The starting design is an antibody Fv modelled against a type II toxin-antitoxin system RelE/ParE family toxin from Streptomycetaceae.

Target: MTLTLIWAPRATRQFGTLRQADHPGAKGCAAAVRCLVDEPAPPDAVPIGGSGYYRLHVGEWRAMYRLIEAEGALHVLTVGRVRG

Starting design: VH: QVQLVQSGAEVKKPGSSVKVSCKASGGSFDNYIIGWVRQAPGQGLEWVGSVLPLRDATNYARKFQGRVTITADKSSNIAYMELTSLRFEDTAVYYCAREPYKKPTPRSFSSSSNMQVWGQGTTVTVSS VL: QSALTQPPSASGSPGQSVTISCTGTYNDDGDDIPVSWYQQHAGKVPKLMIFEVSKRASGVPDRFSGSKSGNTASLTVSGLQAEDEADYYCSSLDPDLEAVVFGGGTKLTVL

Folding the sequences together gives this model.
């Protein structure tokens, strides 16, 4: 019953780069992303249209992800940080 | 039969604000996302933003961030788009549209987006 | 910011097929973001024709078909009829912009 969590290559690179500037925030973001497999539309996720695409908010971090029914998978597409 | 009925045309001066309404008739906003799309005279379609009324969850195109506010009143089934600091370039027809939304669970989710129901459009003219 | 590029115009004679392209759709190693197509007659509101790349919206004739290869989506109108004369827009998600985007539109003329 658990969704498969897949990080797109771009998202993985972005995460690695951004983590260097904020290790504690990166750990929080990764933990929140892992929780999506149990709750794919948590309160901190905003749908982008009705297409199954979401933006997850974790402090200053943002992750775009997509649910793919045919694969039973959740794909993290991009990761970013809000600049103050 | 569901219809989206928008407020009437507006003529505004530069620097002012406009608030366009969009009411669902014959249905509700439950299980829908309300999107806003504009079209300047002779130009193409441009996405402004959207709201999920169930949670007041909003998303705005970067170009409009800081100037647009999209809201929804679930009790009346009316969505609003307010655009401030109007410029001549904001002259356009503003449409609302509904997209189906179903909250996903690990066992049940859908990945299809379609704006099948559109309002009639609201002409906003920014003129001196 | 990713832009969806469409030819500004296309034309065909009645009964012919015309294909309209939409280039710049997001594609990252097997993650194929869905594309929608909208038809808009002059002075009218847009109408959804195709969603999820190739699925026809309710009431849309089967002579309208959609496909996608790599970063390019295509709308094909076969058996062209006078009422097909309209503007056509592709639409997709841009995950870097965190937004829905539209192509610039293609004016289809039936000769």
């Amino acid at each position: 019953m658990t969704l498969t969590l897949i990080w797109a290559p771009r998202a993985t690179r972005q995460f690695g780069t951004l983590r260097q500037a904020d290790h504690p925030g990166a750990k929080g973001c990764a933990a929140a992303v892992r929780c999506l497999v149990d709750e794919p539309a948590p309160p901190d996720a905003v749908p982008i249209g009705g297409s199954g695409y979401y933006r997850l908010h974790v402090g200053e971090w943002r992750a775009m992800y997509r649910l793919i029914e045919a694969e039973g998978a959740l794909h993290v597409l991009t990761v970013g940080r809000v600049r103050g | 039969q569901v219809q989206l009925v928008q407020s009437g045309a507006e003529v505004k001066k530069p620097g002012s604000s406009v608030k366009v309404s969009c009411k669902a008739s014959g249905g509700s906003f439950d299980n829908y996302i309300i999107g806003w799309v504009r079209q300047a005279p002779g130009q193409g379609l441009e996405w402004v933003g959207s709201v999920l009324p169930l949670r007041d969850a909003t998303n705005y195109a970067r170009k409009f961030q800081g100037r647009v506010t999209i809201t929804a009143d679930k009790s009346s089934n009316i969505a609003y788009m307010e655009l401030t600091s109007l410029r001549f370039e904001d002259t356009a027809v503003y449409y609302c549209a509904r997209e189906p939304y179903k909250k996903p669970t690990p066992r049940s989710f859908s990945s299809s987006s379609n704006m099948q129901v559109w309002g009639q459009g609201t002409t906003v003219t920014v003129s001196s | 910011q990713s832009a969806l590029t469409q030819p500004p115009s296309a034309s065909g004679s009645p009964g012919q097929s015309v294909t309209i392209s939409c280039t710049g759709t997001y594609n990252d190693d097997g993650d194929d973001i869905p594309v929608s197509w909208y038809q808009q007659h002059a002075g009218k509101v847009p109408k959804l024709m195709i969603f999820e790349v190739s699925k026809r919206a309710s009431g849309v004739p089967d002579r309208f078909s959609g496909s996608k290869s790599g970063n390019t989506a295509s709308l094909t109108v076969s058996g062209l009829q006078a009422e097909d004369e309209a503007d056509y827009y592709c639409s997709s998600l841009d995950p870097d912009l965190e937004a829905v985007v539209f192509g610039g539109g293609t004016k289809l003329t039936v000769l």

Numbering is sequential along each chain. Binder residues are marked VH or VL, and unmarked residues belong to the target. The VH loops gather around the target's P47 to S51 stretch, and the long CDR-H3 reaches on to L3, P40, Y54 and L67. VL covers Y53, M64 and L77 and sets acidic side chains against R10, R55, R62 and R66. All structures here are predictions, and effects on binding are computed from their interfaces, not measured. Each design is built on, and compared with, the best so far, called the template.

## Design 1: VH S28T/VL G30E

Neither VH S28 nor VL G30 has a lasting contact with the target. Swapping both gives a predicted gain, and this design becomes the template. VH T28 stays free, and VL E30 only grazes A8, P9 and H75. The benefit may be indirect, since VL Y26 now rests on R10 and VH N59 hydrogen-bonds to the P47 backbone.

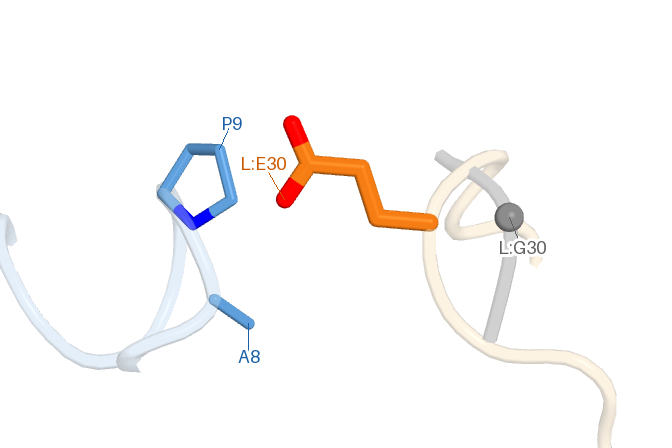
VL G30E near target A8 and P9, with the old residue gray, the new one orange and the target blue. Each close-up shows one of several predicted models, with close polar atoms joined by dashes; a bond that most other predictions lack is treated as absent in the text.

## Design 2: VH P104L/VL P95F

VH P104 sits among P40, A41, Y54 and L67, while VL P95 lies on L77. Predicted binding is much weaker, and the template stays. No reliable pose emerges, so contacts cannot explain the loss. Either proline may help hold its loop in shape.

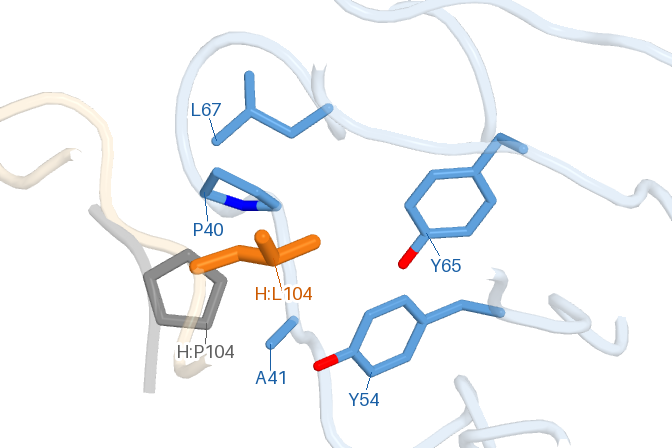
VH P104L with target P40, A41, Y54 and L67.

## Design 3: VH Y101W/F109L

VH Y101 touches P47 and Y54, and VH F109 spreads over L3, L67, I68, E69 and G72. The pair is predicted to be helpful and is carried forward. VH W101 keeps P47 and hydrogen-bonds to Y54. VH L109 contacts L3, P40, L67 and E69, and its backbone bonds to E69. Either new bond could contribute.

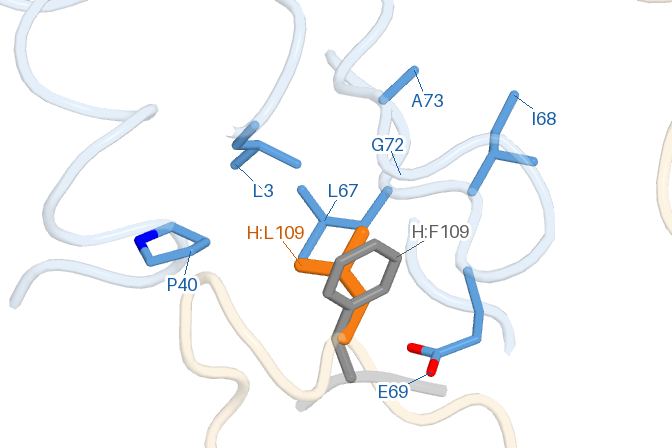
VH F109L with target L3, P40, L67 and E69.

## Design 4: VH W101Y/S112A

VH W101 lies on P47 and bonds to Y54, and VH S112 bonds to the G50 backbone. The result is a predicted loss, so neither swap is kept. VH Y101 touches P47 and Y54, and VH A112 touches S51, but both hydrogen bonds are gone, which may explain the cost.

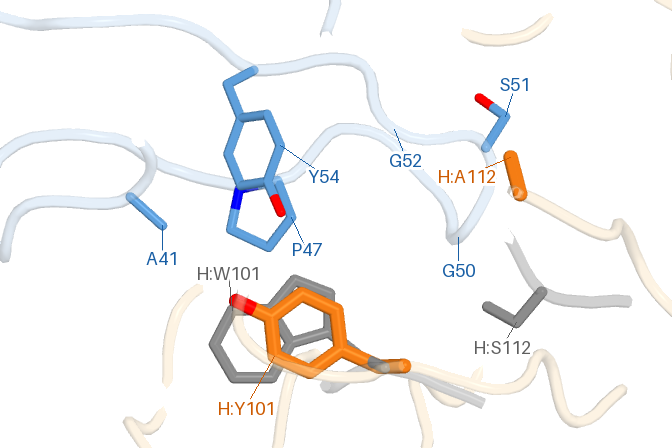
VH W101Y/S112A with target P47, G50, S51 and Y54.

## Design 5: VH W101L/VL D32E

VH W101 engages P47 and Y54, while VL D32 bonds to R66 through its backbone. This design is expected to be a much weaker binder and is dropped. It cannot be placed on the target with confidence. Leucine may be a poor substitute for a broad aromatic ring, though this pair alone cannot show that.

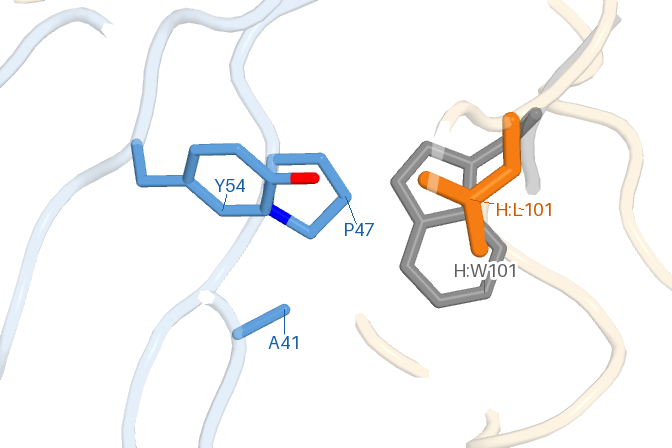
VH W101L beside target A41, P47 and Y54.

## Design 6: VH R55L/S110N

VH R55 hydrogen-bonds to the backbone of A41 and P42, whereas VH S110 only brushes E69. The swaps are predicted to be very harmful and are set aside. The pose is uncertain. The arginine is the likelier cause, because a leucine side chain cannot donate bonds to backbone carbonyls.

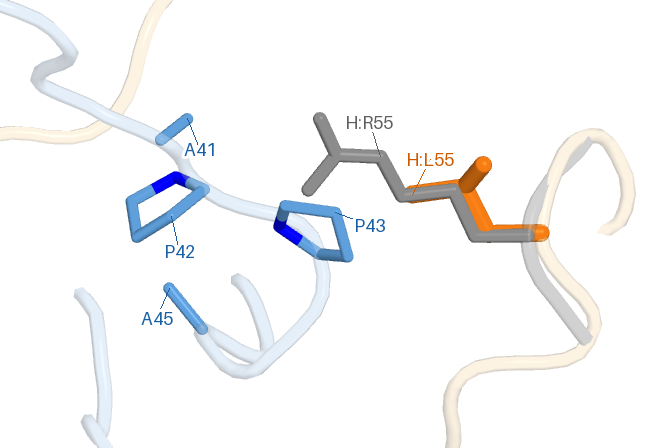
VH R55L laid onto the template's pose, with target A41, P42, P43 and A45.

## Design 7: VH W101Y/M115E

VH W101 meets P47 and Y54, and VH M115 makes no regular contact. Predicted binding is about unchanged, so the template stands. Here VH Y101 touches both residues and keeps the bond to Y54. Tyrosine can apparently stand in for tryptophan, which casts some suspicion on VH S112A in design 4.

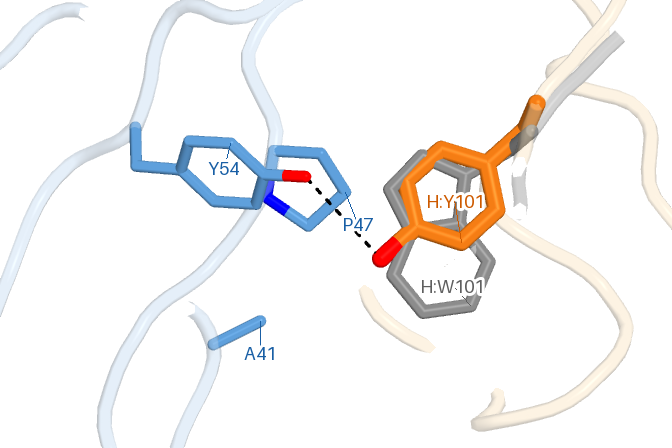
VH W101Y beside target A41, P47 and Y54.

## Design 8: VH P104L/VL E98A

VH P104 nestles against P40, A41, Y54 and L67. VL E98 lies on M64 and forms salt bridges with target R55 and R62. A large predicted loss rules the pair out. VH L104 still fills much the same site, but VL A98 has no salt bridges, and VH L109 leaves L3 and P40. Lost charge pairing and a disturbed CDR-H3 are both plausible causes.

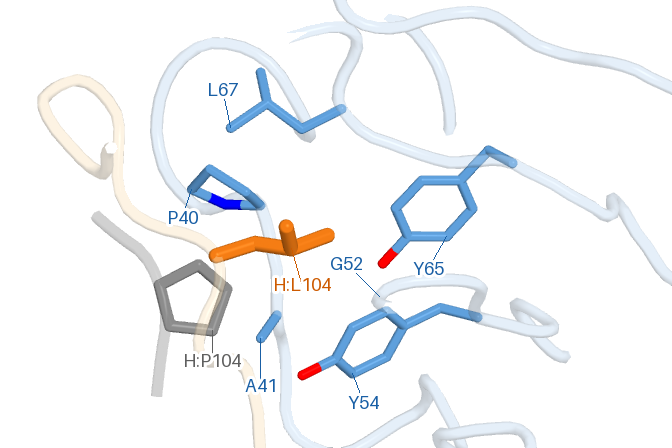
VH P104L among target P40, Y54, Y65 and L67.

## Design 9: VH L54I/L109F

VH L54 has no stable partner, and VH L109 contacts L3, P40, L67 and E69. The swaps are predicted to be harmless but are not adopted. VH I54 remains free. VH F109 trades P40 and the backbone bond to E69 for I68 and G72, so this patch seems to accept either hydrophobic side chain.

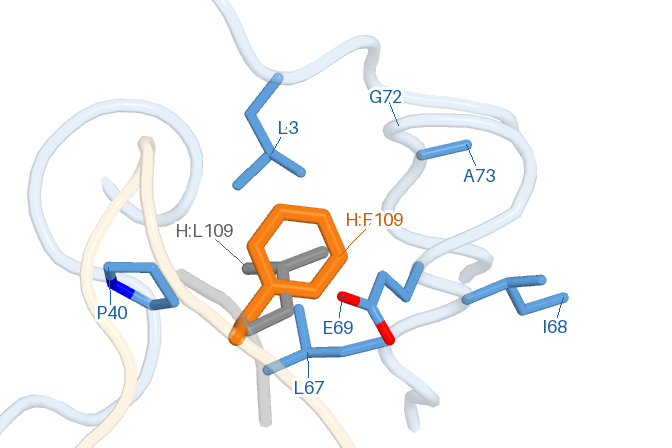
VH L109F with target L3, L67, I68, E69 and G72.

## Design 10: VH I33F/P106L

VH I33 rests on P47 and G49, and VH P106 on D38 and P40. There is little predicted change, and the template is retained. VH F33 extends over I48 and G50 as well, and VH L106 exchanges D38 for L3. Losses elsewhere, including VH A57 on V46, may offset the wider coverage.

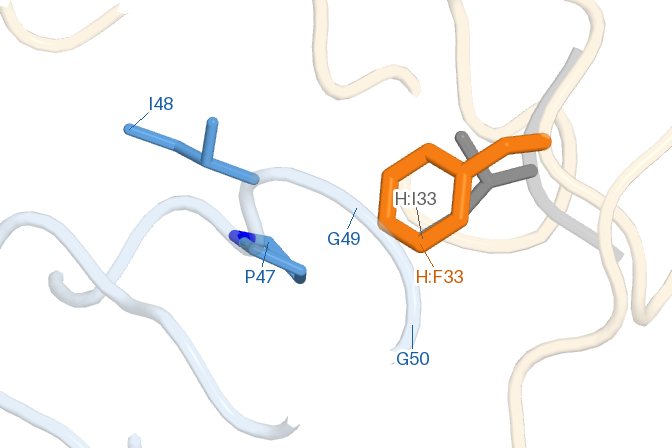
VH I33F along target P47, I48, G49 and G50.

## Design 11: VH L52D/VL P34G

VH L52 touches P47, and VL P34 touches Y53 and R66. Predicted binding is weaker, so both swaps are discarded. VH D52 still meets P47, while VL G34 gives up its packing for a backbone hydrogen bond to Y53. A charge against the nonpolar P47 ring could be costly, as could glycine's flexibility and missing side chain.

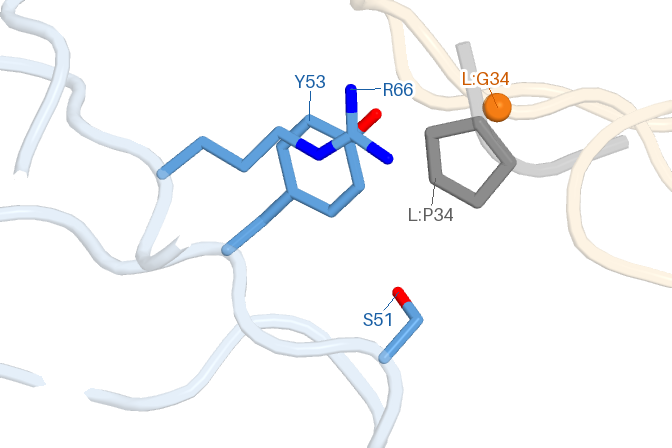
VL P34G near target S51, Y53 and R66.

## Design 12: VH L54T/VL L93F

VH L54 does not engage the target, while VL L93 sits on I48, Y53 and M64. The design is expected to bind about as well as the template, which stays. VH T54 finds no partner, and VL F93 meets the same residues as the leucine, so the extra bulk seems to add little.

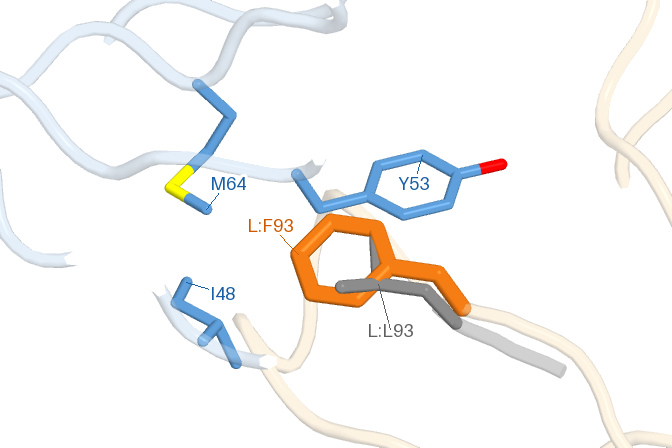
VL L93F against target I48, Y53 and M64.

## Design 13: VH L109D/VL E30W

VH L109 covers L3, P40, L67 and E69, and VL E30 just reaches H75. This combination is predicted to be harmful and is not kept. VL W30 settles on A8, H75, V76 and L77, but VH D109 retains only a faint contact with E69. Losing hydrophobic packing and placing an acid near a glutamate probably outweighs anything the tryptophan adds.

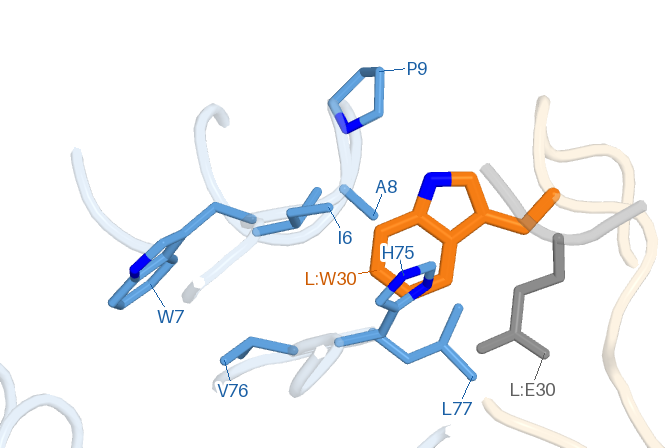
VL E30W with target A8, H75, V76 and L77.

## Design 14: VH E99S/VL D32E

VH E99 lies along G49 and G50 and bonds to the G50 backbone. The backbone of VL D32 bonds to R66. Predicted binding holds level, and the template is unchanged. VH S99 merely skims G49, so the G50 bond looks dispensable. VL E32 keeps its backbone bond, and its tolerance here points to VH W101L as the problem in design 5.

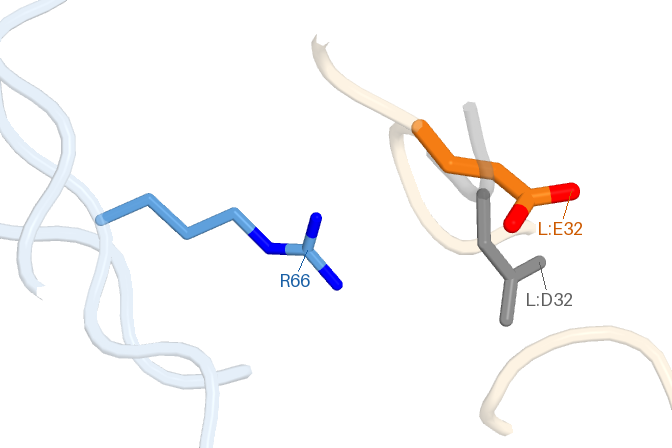
VL D32E beside target R66.

## Design 15: VH P106M/VL P34A

VH P106 contacts D38 and P40, and VL P34 contacts Y53 and R66. This design is expected to be a stronger binder and becomes the template. VH M106 touches only D38. VL A34 lies against Y53 and also bonds to it through the backbone. Replacing proline frees a backbone NH, and alanine keeps packing that glycine lacked in design 11. That is a plausible explanation, although neither swap is tested alone.

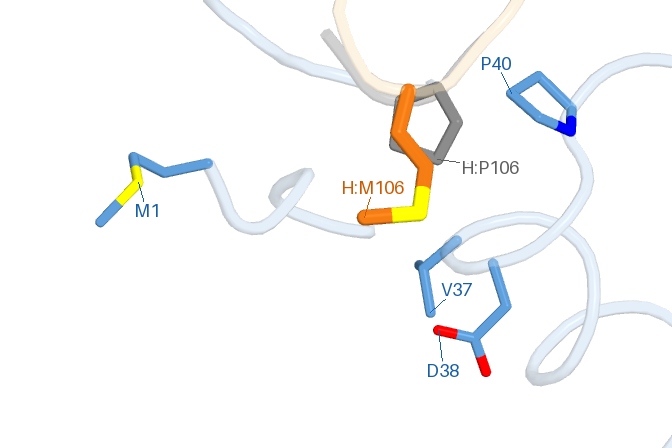
VH P106M near target M1, V37, D38 and P40.

## Design 16: VH W101Y/VL A34P

VH W101 touches P47 and Y54 and bonds to the latter, while VL A34 touches and bonds to Y53. The predicted loss is large, and the template stays. VH Y101 preserves the tryptophan's contacts, but VL P34 loses the Y53 bond even as it regains R66. Since tyrosine is tolerated in design 7, the proline is the stronger suspect.

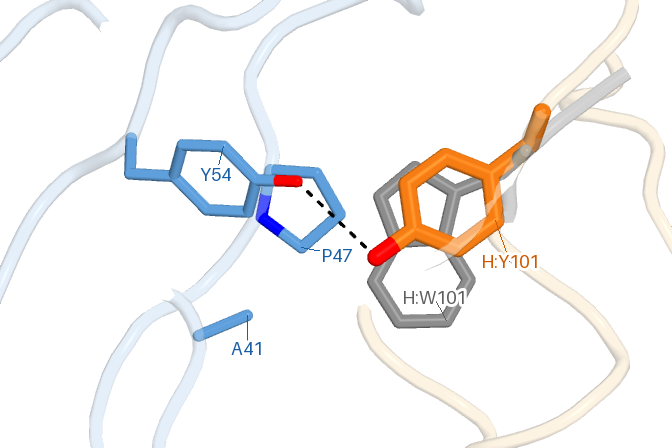
VH W101Y with target A41, P47 and Y54.

## Design 17: VH P104I/VL E52D

VH P104 fits among P40, A41, Y54 and L67, and VL E52 leans on S51. Predicted binding is far weaker, so the pair is dropped. The pose moves, VH I104 holds only L67, and the shorter VL D52 loses S51. Every design that replaces VH P104 fares very badly, which suggests that its ring shapes the loop, though a second swap is always present.

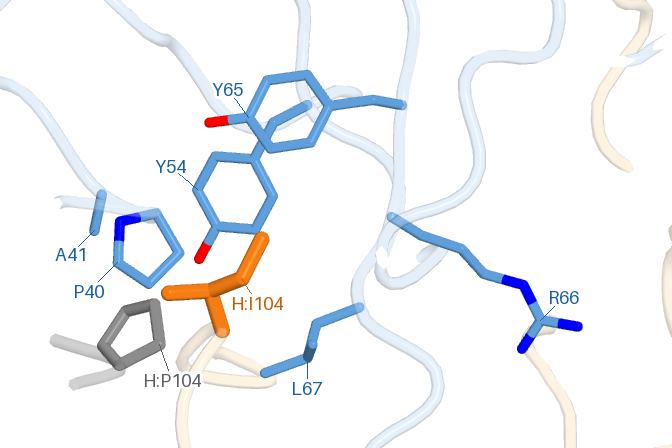
VH P104I with target P40, A41, Y54 and L67.

## Design 18: VH L52Y/VL D96A

VH L52 rests on P47, and VL D96 forms a salt bridge with R10. The swaps bring a predicted loss and are not kept. VH Y52 stays on P47, but VL A96 hardly reaches R10, and VH R55 loses its bonds to the target backbone. The missing salt bridge may be responsible, or the larger ring may displace VH R55.

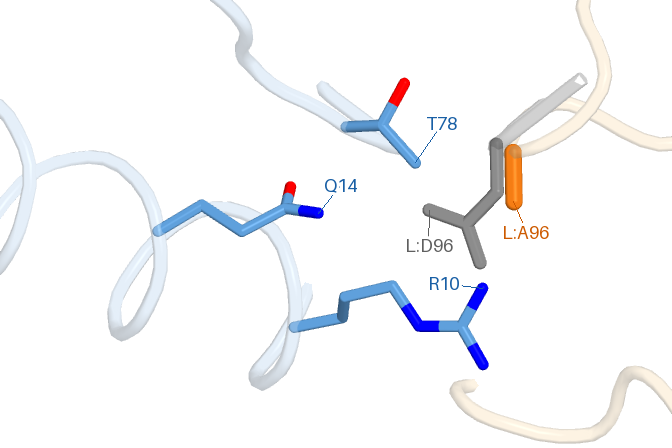
VL D96A near target R10, Q14 and T78.

## The resulting design

The best overall is design 15, which carries VH S28T/Y101W/P106M/F109L and VL G30E/P34A. Its interface is modelled with confidence, and its predicted binding is much stronger than that of the start.

Final design: VH: QVQLVQSGAEVKKPGSSVKVSCKASGGTFDNYIIGWVRQAPGQGLEWVGSVLPLRDATNYARKFQGRVTITADKSSNIAYMELTSLRFEDTAVYYCAREPWKKPTMRSLSSSSNMQVWGQGTTVTVSS VL: QSALTQPPSASGSPGQSVTISCTGTYNDDEDDIAVSWYQQHAGKVPKLMIFEVSKRASGVPDRFSGSKSGNTASLTVSGLQAEDEADYYCSSLDPDLEAVVFGGGTKLTVL

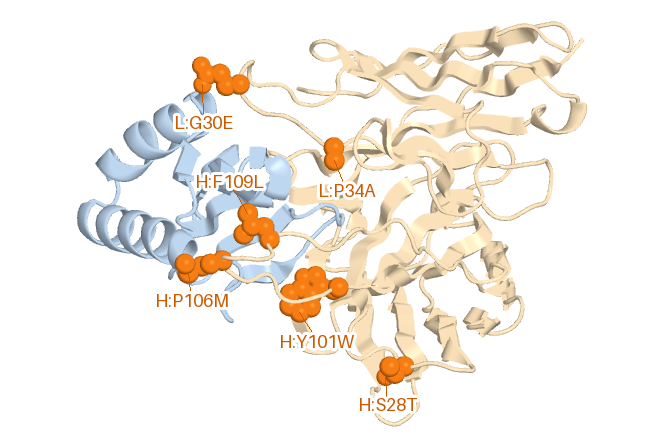
The whole final complex, with the target pale blue, the binder pale orange and the side chains that differ from the start as orange spheres.

## What the target wants

Because the swaps come in pairs, preferences at single positions are inferences. In CDR-H3, the predictions favor proline at VH 104 against P40, A41, Y54 and L67. They also favor a hydrogen-bonding aromatic, tryptophan or tyrosine, at VH 101 beside P47 and Y54, and leucine or phenylalanine at VH 109 on L3 and L67. At VL 34 they prefer alanine, which offers Y53 both a backbone bond and a small packing surface.

Around this core, they favor arginine at VH 55 for the target backbone from A41 to A45, serine at VH 112, and acids at VL 96 and VL 98 for target R10, R55 and R62. Extra bulk at VH 33 or VL 93 brings no evident benefit. The predictions argue against acids on the nonpolar contacts at VH 52 and VH 109, against removing the ring at VH 101 or VH 104, and against neutralizing the charged side chains at VH 55, VL 96 and VL 98.